# Reshaping a nanobody against a Brachyspira sensor histidine kinase

The target is a sensor histidine kinase from Brachyspira, possibly just one domain of it. The site is a patch of largely hydrophobic strands bordered by loops, and the binder is a nanobody.

Target sequence: MLIILTKNSFFIIEKPVRIYKASINGTLIKNYNLIIEDDQRHKFFILSSDCLDTIDRGYITICDRIKWNIKSKSPDPFIDFTNYEEGKQ

Starting nanobody: QVQLQESGGGLVQAGGSLRLSCAASGTTFIAVMSGWYRQAPGKERELVAGILSDGRTYYADSVKSRFTISRDNAKNTVYLQMNSLKPEDTAVYYCAAEYRSNLRKHYWGQGTQVTVSS

Nothing here has been made or tested: structures and binding effects alike are predictions. Numbering is sequential along each chain, with no antibody scheme. Every replacement is in the nanobody, and each mutant is built from and compared with the best design so far.

## Glu98 to Val

Q: What does Glu98 to Val do in CDR3?

A: Computed binding goes down. Like glutamate, valine lies against the target's Phe10 and Ile12. The binder's Leu103 gains contacts, but its Met33 loses Ile12. Matching hydrophobic neighbors with a hydrophobic side chain is evidently not enough.

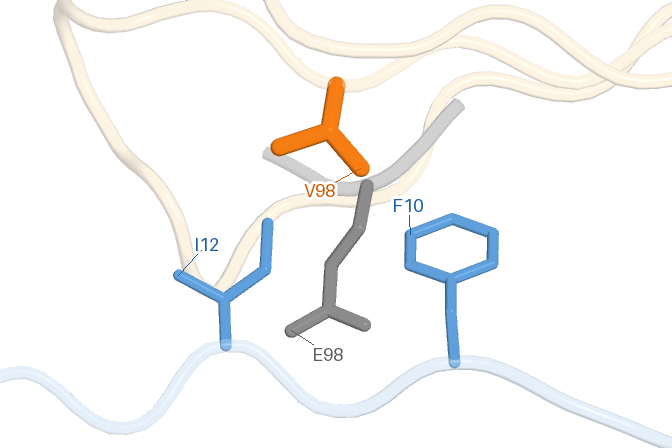
Glu98 to Val beside target Phe10 and Ile12, with the old side chain gray, the new one orange and target residues blue. Each close-up shows one of several predicted models, with close polar atoms joined by dashes; a bond that most other predictions lack is treated as absent in the text.

## Ala31 to Pro

Q: How does Ala31 to Pro fare in CDR1?

A: It is inferior by the score. Neither residue holds a steady target contact. Despite gains elsewhere, the binder's Met33 loses target Ile12 and its His106 loses a hydrogen bond to target Ser9. Proline may be bending the loop unfavorably.

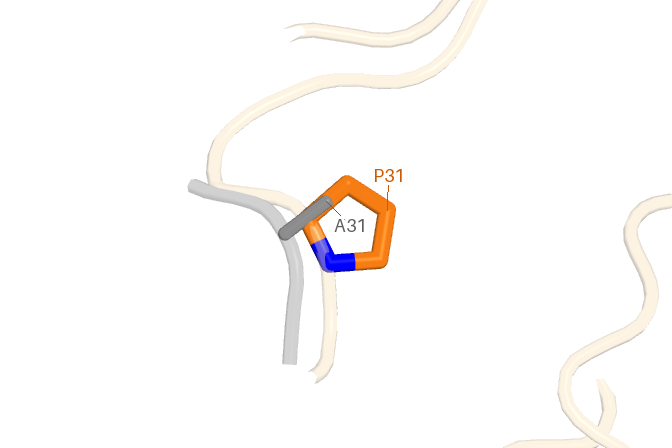
Ala31 to Pro, with no target residue near enough to draw.

## Met33 to Ile

Q: And Met33 to Ile, further along CDR1?

A: Computed binding goes up, making this the best design so far. Methionine reaches the target's Ile3, Phe10, Ile12 and Phe78, while isoleucine keeps only Phe10 and Ile12.

The binder's His106 loses its hydrogen bond to Ser9, but its framework gains: Tyr37 meets target Lys7 and hydrogen-bonds to the Thr6 backbone, and Leu47 meets target Thr82. A compact side chain may let the framework settle closer.

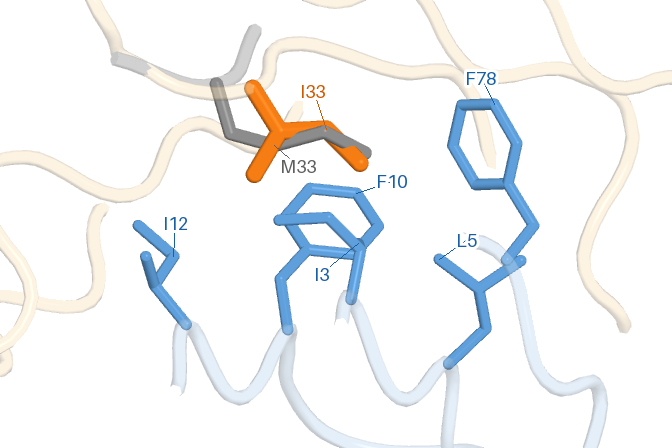
Met33 to Ile with target Ile3, Leu5, Phe10, Ile12 and Phe78.

## Asn102 to Phe

Q: With Ile33 in place, what comes of Asn102 to Phe in CDR3?

A: The score is about level, so asparagine stays. It has no lasting target contact, and the new ring only grazes target Phe44, probably burying too little surface to matter.

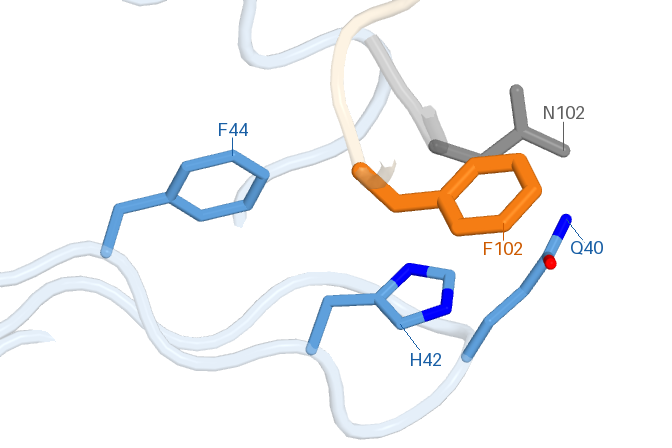
Asn102 to Phe near target Gln40, His42 and Phe44.

## His106 to Asn

Q: Does His106 to Asn in CDR3 make a difference?

A: Computed binding hardly moves, and the replacement is not kept. Histidine rests against target Ser9 and Phe10. Asparagine keeps Ser9 and trades the Phe10 packing for a hydrogen bond to that residue's backbone, apparently an even exchange.

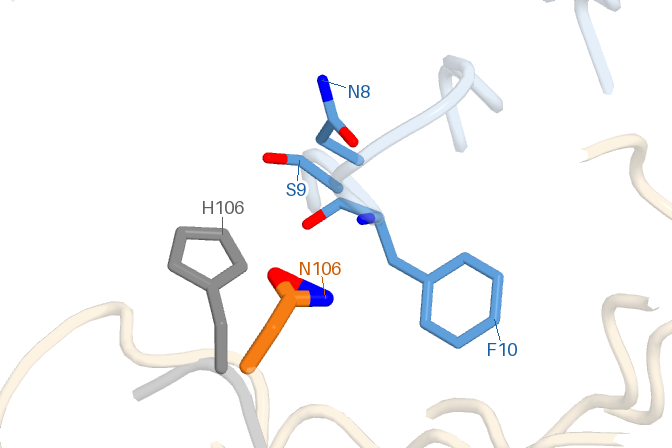
His106 to Asn with target Asn8, Ser9 and Phe10.

## Glu98 to Ala

Q: What follows from Glu98 to Ala?

A: Computed binding drops sharply. Alanine keeps target Phe10 but loses Ile12, and the nanobody shifts. Its Val32 also leaves Ile12, and its Tyr37 swaps target Thr6 and Lys7 for Asn8 and Ser9. In this setting, glutamate may help hold the orientation.

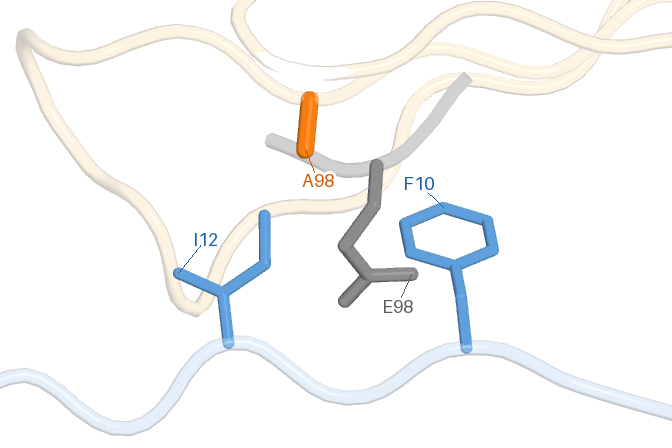
Glu98 to Ala with target Phe10 and Ile12.

## Ile33 to Ala

Q: How does Ile33 to Ala compare?

A: It is far inferior by the score, and no reliable binding arrangement emerges. A lone methyl group probably cannot fill the space isoleucine occupies against target Phe10 and Ile12.

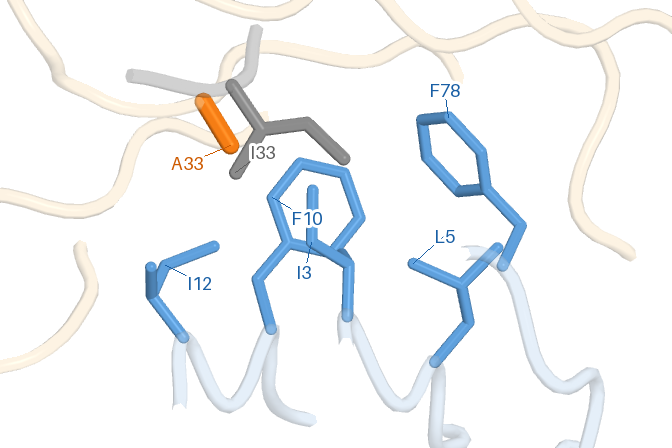
Ile33 to Ala with target Ile3, Leu5, Phe10, Ile12 and Phe78.

## Leu52 to Glu

Q: Over in CDR2, what does Leu52 to Glu do?

A: Computed binding falls steeply, leaving the nanobody's placement uncertain. Leucine nestles against target Ile3 and Phe78, where a charged group would likely shed water without finding a partner.

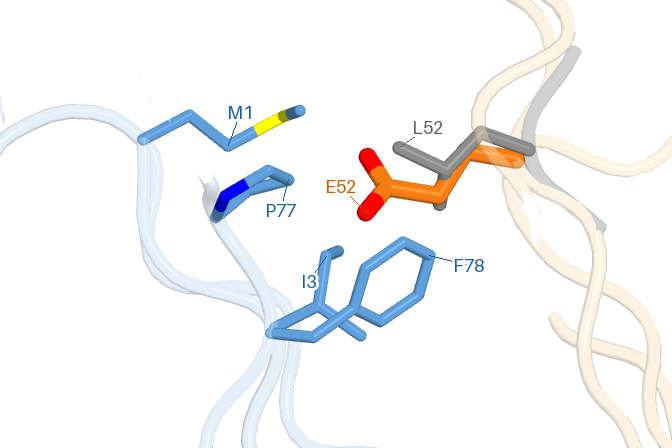
Leu52 to Glu, overlaid on the earlier pose, with target Met1, Ile3, Pro77 and Phe78.

## Arg56 to Lys

Q: What about Arg56 to Lys, also in CDR2?

A: The mutant is much inferior by the score and has no dependable pose. Arginine hydrogen-bonds to the backbone of target Pro75 and lies against Pro77. Lysine keeps the charge, so arginine's reach and flat guanidinium group may be what count.

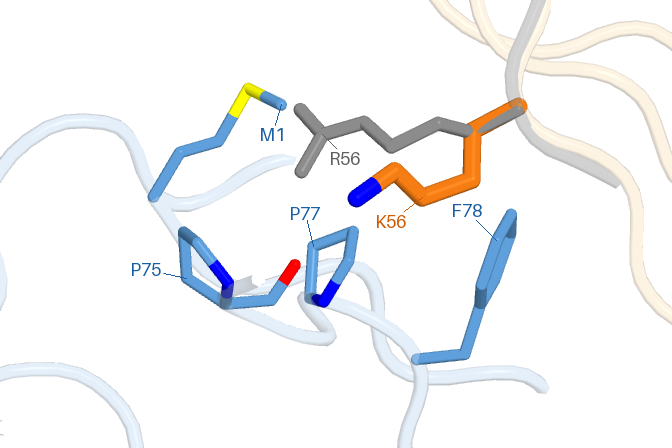
Arg56 to Lys, overlaid on the earlier pose, with target Met1, Pro75, Pro77 and Phe78.

## Tyr58 to Asp

Q: Where does Tyr58 to Asp in CDR2 lead?

A: Computed binding goes far down, with no trustworthy complex. Tyrosine covers target Leu5, Phe78 and Asp80 and hydrogen-bonds to Asp80. Aspartate lacks the ring and would probably repel that acidic neighbor.

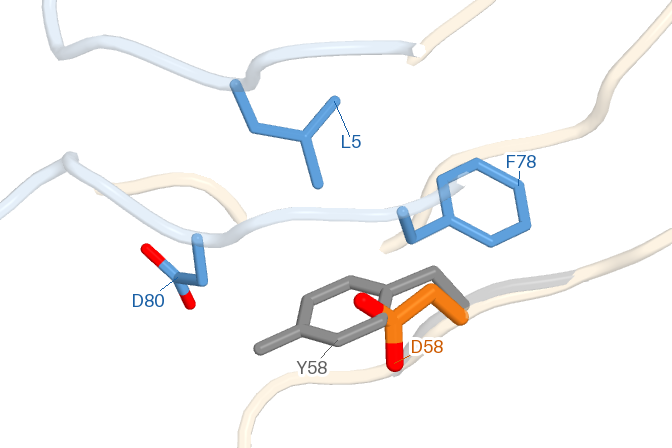
Tyr58 to Asp, overlaid on the earlier pose, with target Leu5, Phe78 and Asp80.

## Arg100 to Ile

Q: What is the effect of Arg100 to Ile in CDR3?

A: It is far inferior by the score, with no settled pose. The contacts do not explain this, since Arg100 has no steady partner in the best design so far. It does form a salt bridge with target Glu14 in the starting design, so its charge may still matter.

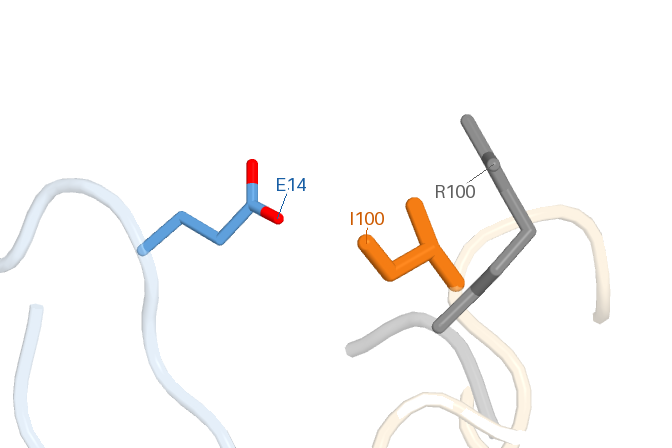
Arg100 to Ile near target Glu14.

## Leu52 to Lys

Q: How does Leu52 to Lys turn out?

A: Computed binding drops heavily, and the complex cannot be placed with confidence. As both charges fare badly here, the target's Ile3 and Phe78 appear to want a nonpolar partner like leucine.

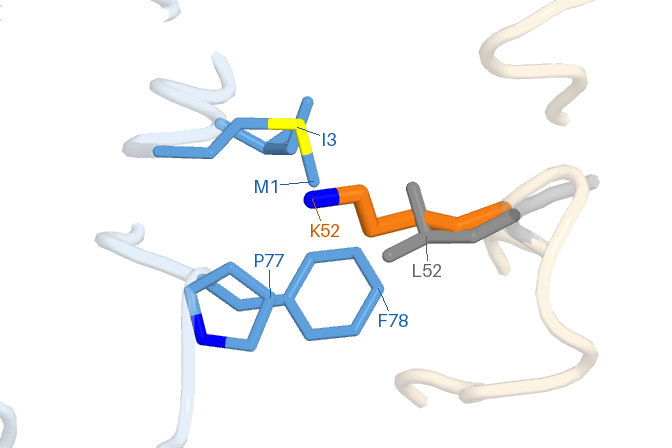
Leu52 to Lys, overlaid on the earlier pose, with target Met1, Ile3, Pro77 and Phe78.

## Glu98 to Ser

Q: What happens with Glu98 to Ser?

A: By the score, it is greatly inferior. Serine only brushes target Phe10 and Ile12, which glutamate packs against. The binder's Leu103 gains target Ile12 and its Glu44 gains target Lys7, but these do not appear to compensate.

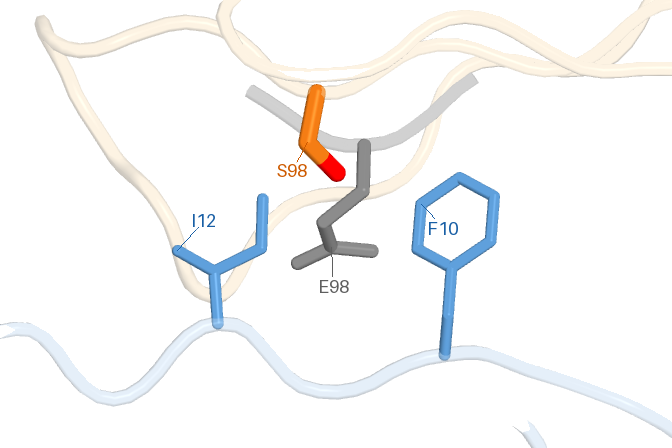
Glu98 to Ser with target Phe10 and Ile12.

## Ala97 to Leu

Q: And next door, Ala97 to Leu?

A: Computed binding goes down. Both residues make only glancing contact with target Phe10, and the binder's Ser101 picks up target Phe44. Nothing in these contacts accounts for the decline.

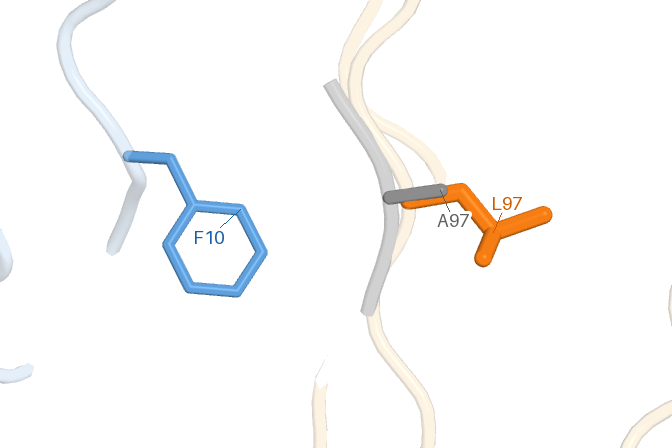
Ala97 to Leu near target Phe10.

## Ile33 to Val, Gly35 to Lys and Leu52 to Val

Q: How do Ile33 to Val, Gly35 to Lys and Leu52 to Val work together?

A: The mutant is far inferior by the score and finds no convincing pose. The valines shorten side chains facing target Phe10, Ile12, Ile3 and Phe78, while lysine adds bulk and charge where CDR1's glycine skims Phe10. Any of these could be responsible.

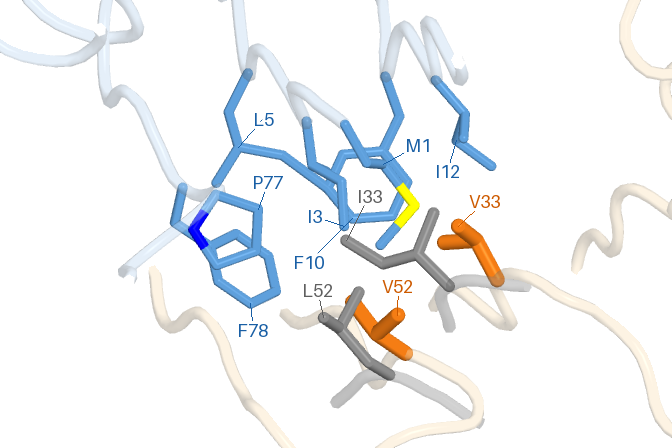
Ile33 to Val and Leu52 to Val with target Met1, Ile3, Leu5, Phe10, Ile12, Pro77 and Phe78.

## Ile33 to Phe

Q: What does Ile33 to Phe bring?

A: Computed binding goes down a long way. The ring adds target Ile3, Leu5 and Phe78 to isoleucine's contacts, and the binder's His106 regains its hydrogen bond to Ser9. Yet the framework loses its hold on target Thr6, Lys7 and Thr82. A bulky residue may prop the surfaces apart even while touching more of the target itself.

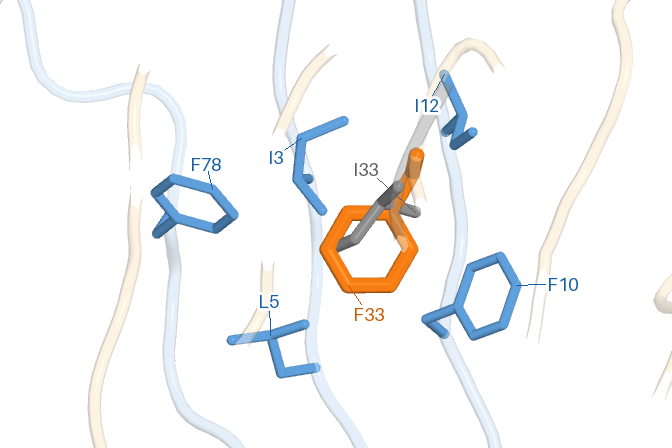
Ile33 to Phe with target Ile3, Leu5, Phe10, Ile12 and Phe78.

## Arg56 to Trp

Q: How does Arg56 to Trp perform?

A: It is markedly inferior by the score, with no reliable placement. Tryptophan offers a flat surface, but probably cannot reproduce arginine's reach to the target's Pro75 backbone while lying along Pro77.

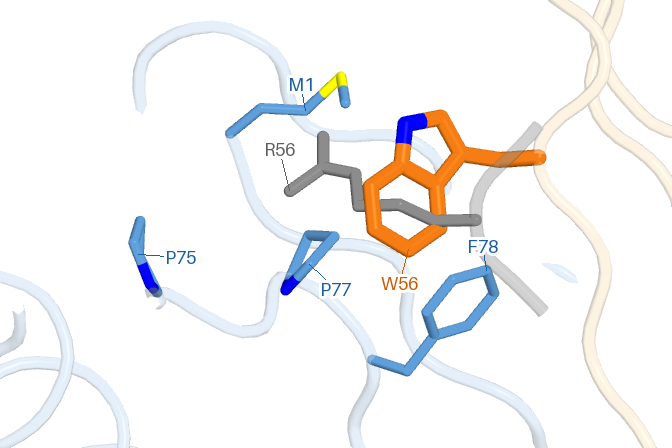
Arg56 to Trp with target Met1, Pro75, Pro77 and Phe78.

## Ile30 to Ser, Glu98 to Ala and His106 to Asn

Q: What comes of combining Ile30 to Ser, Glu98 to Ala and His106 to Asn?

A: Computed binding goes up, and all three pass into the best design so far. Position 30 in CDR1 has no steady contact either way. Ala98 gives up target Phe10 and only grazes Ile12, while Asn106 leaves Ser9, stays against Phe10 and hydrogen-bonds to its backbone. The binder's Val32 loses Ile12, but its Leu103 gains Ile12 and Glu14, and its Glu44 packs against target Lys7.

Alone, Ala98 is far inferior and Asn106 is neutral, and Ser30 is never tried separately. The gain belongs to the combination, which may let the loops settle differently.

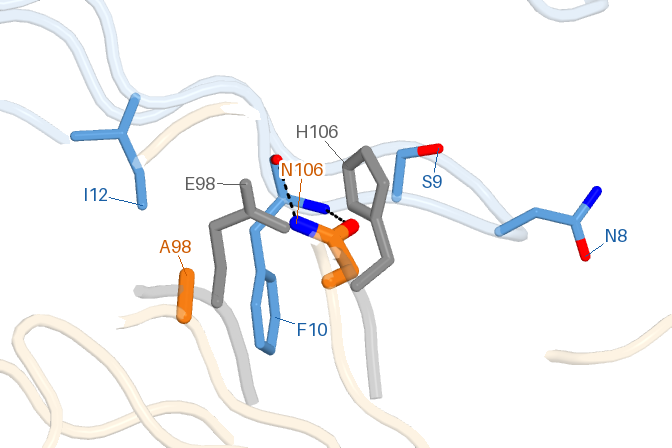
Glu98 to Ala and His106 to Asn with target Asn8, Ser9, Phe10 and Ile12.

## Gly50 to Pro

Q: On that background, what does Gly50 to Pro do in CDR2?

A: It is superior by the score and is kept. Glycine makes no steady contact, whereas proline's ring sits against target Leu5, Phe10 and Phe78. It probably fills a hydrophobic gap and may also stiffen the backbone.

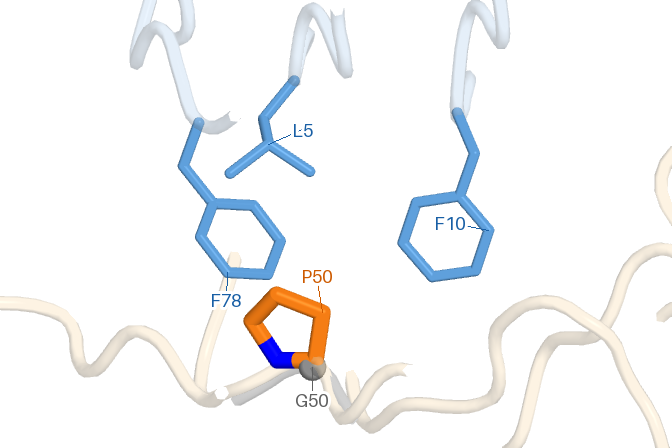
Gly50 to Pro with target Leu5, Phe10 and Phe78.

## The resulting design

The best design overall carries Ile30 to Ser, Met33 to Ile, Gly50 to Pro, Glu98 to Ala and His106 to Asn. It is far superior to the start by the score, and its interface is predicted with confidence.

Final nanobody: QVQLQESGGGLVQAGGSLRLSCAASGTTFSAVISGWYRQAPGKERELVAPILSDGRTYYADSVKSRFTISRDNAKNTVYLQMNSLKPEDTAVYYCAAAYRSNLRKNYWGQGTQVTVSS

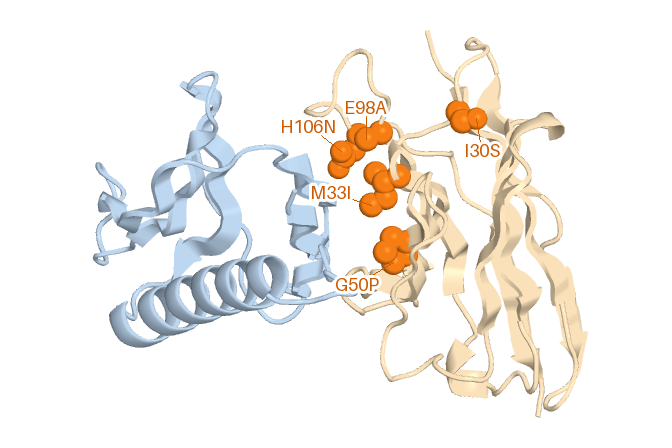
The final complex, with the target pale blue, the binder pale orange and the changed side chains as orange spheres.

## What this target wants

The predictions favor closely fitted nonpolar side chains over the target's Ile3, Leu5, Phe10, Ile12 and Phe78. In the binder, that means isoleucine at 33, proline at 50 and leucine at 52, with Tyr58 adding both a ring and a hydrogen bond to target Asp80.

Around this core, they favor arginine at binder position 56 for the target's Pro75 and Pro77, and at 100, which pairs with target Glu14 in the final model. The framework's Tyr37, Glu44 and Leu47 hold the target's stretch from Leu5 to Phe10, while CDR3's Leu103, Arg104 and Asn106 meet target Ile12, His42 and Phe10 respectively. These last contacts are modelled, but only position 106 among them is varied.

The predictions disfavor charge at binder position 52, aspartate at 58, lysine or tryptophan at 56, isoleucine at 100, proline at 31, leucine at 97, and a very small or bulky residue at 33. They also disfavor shortening the binder's Glu98 alone: alanine there is favored only in the company of Ser30 and Asn106.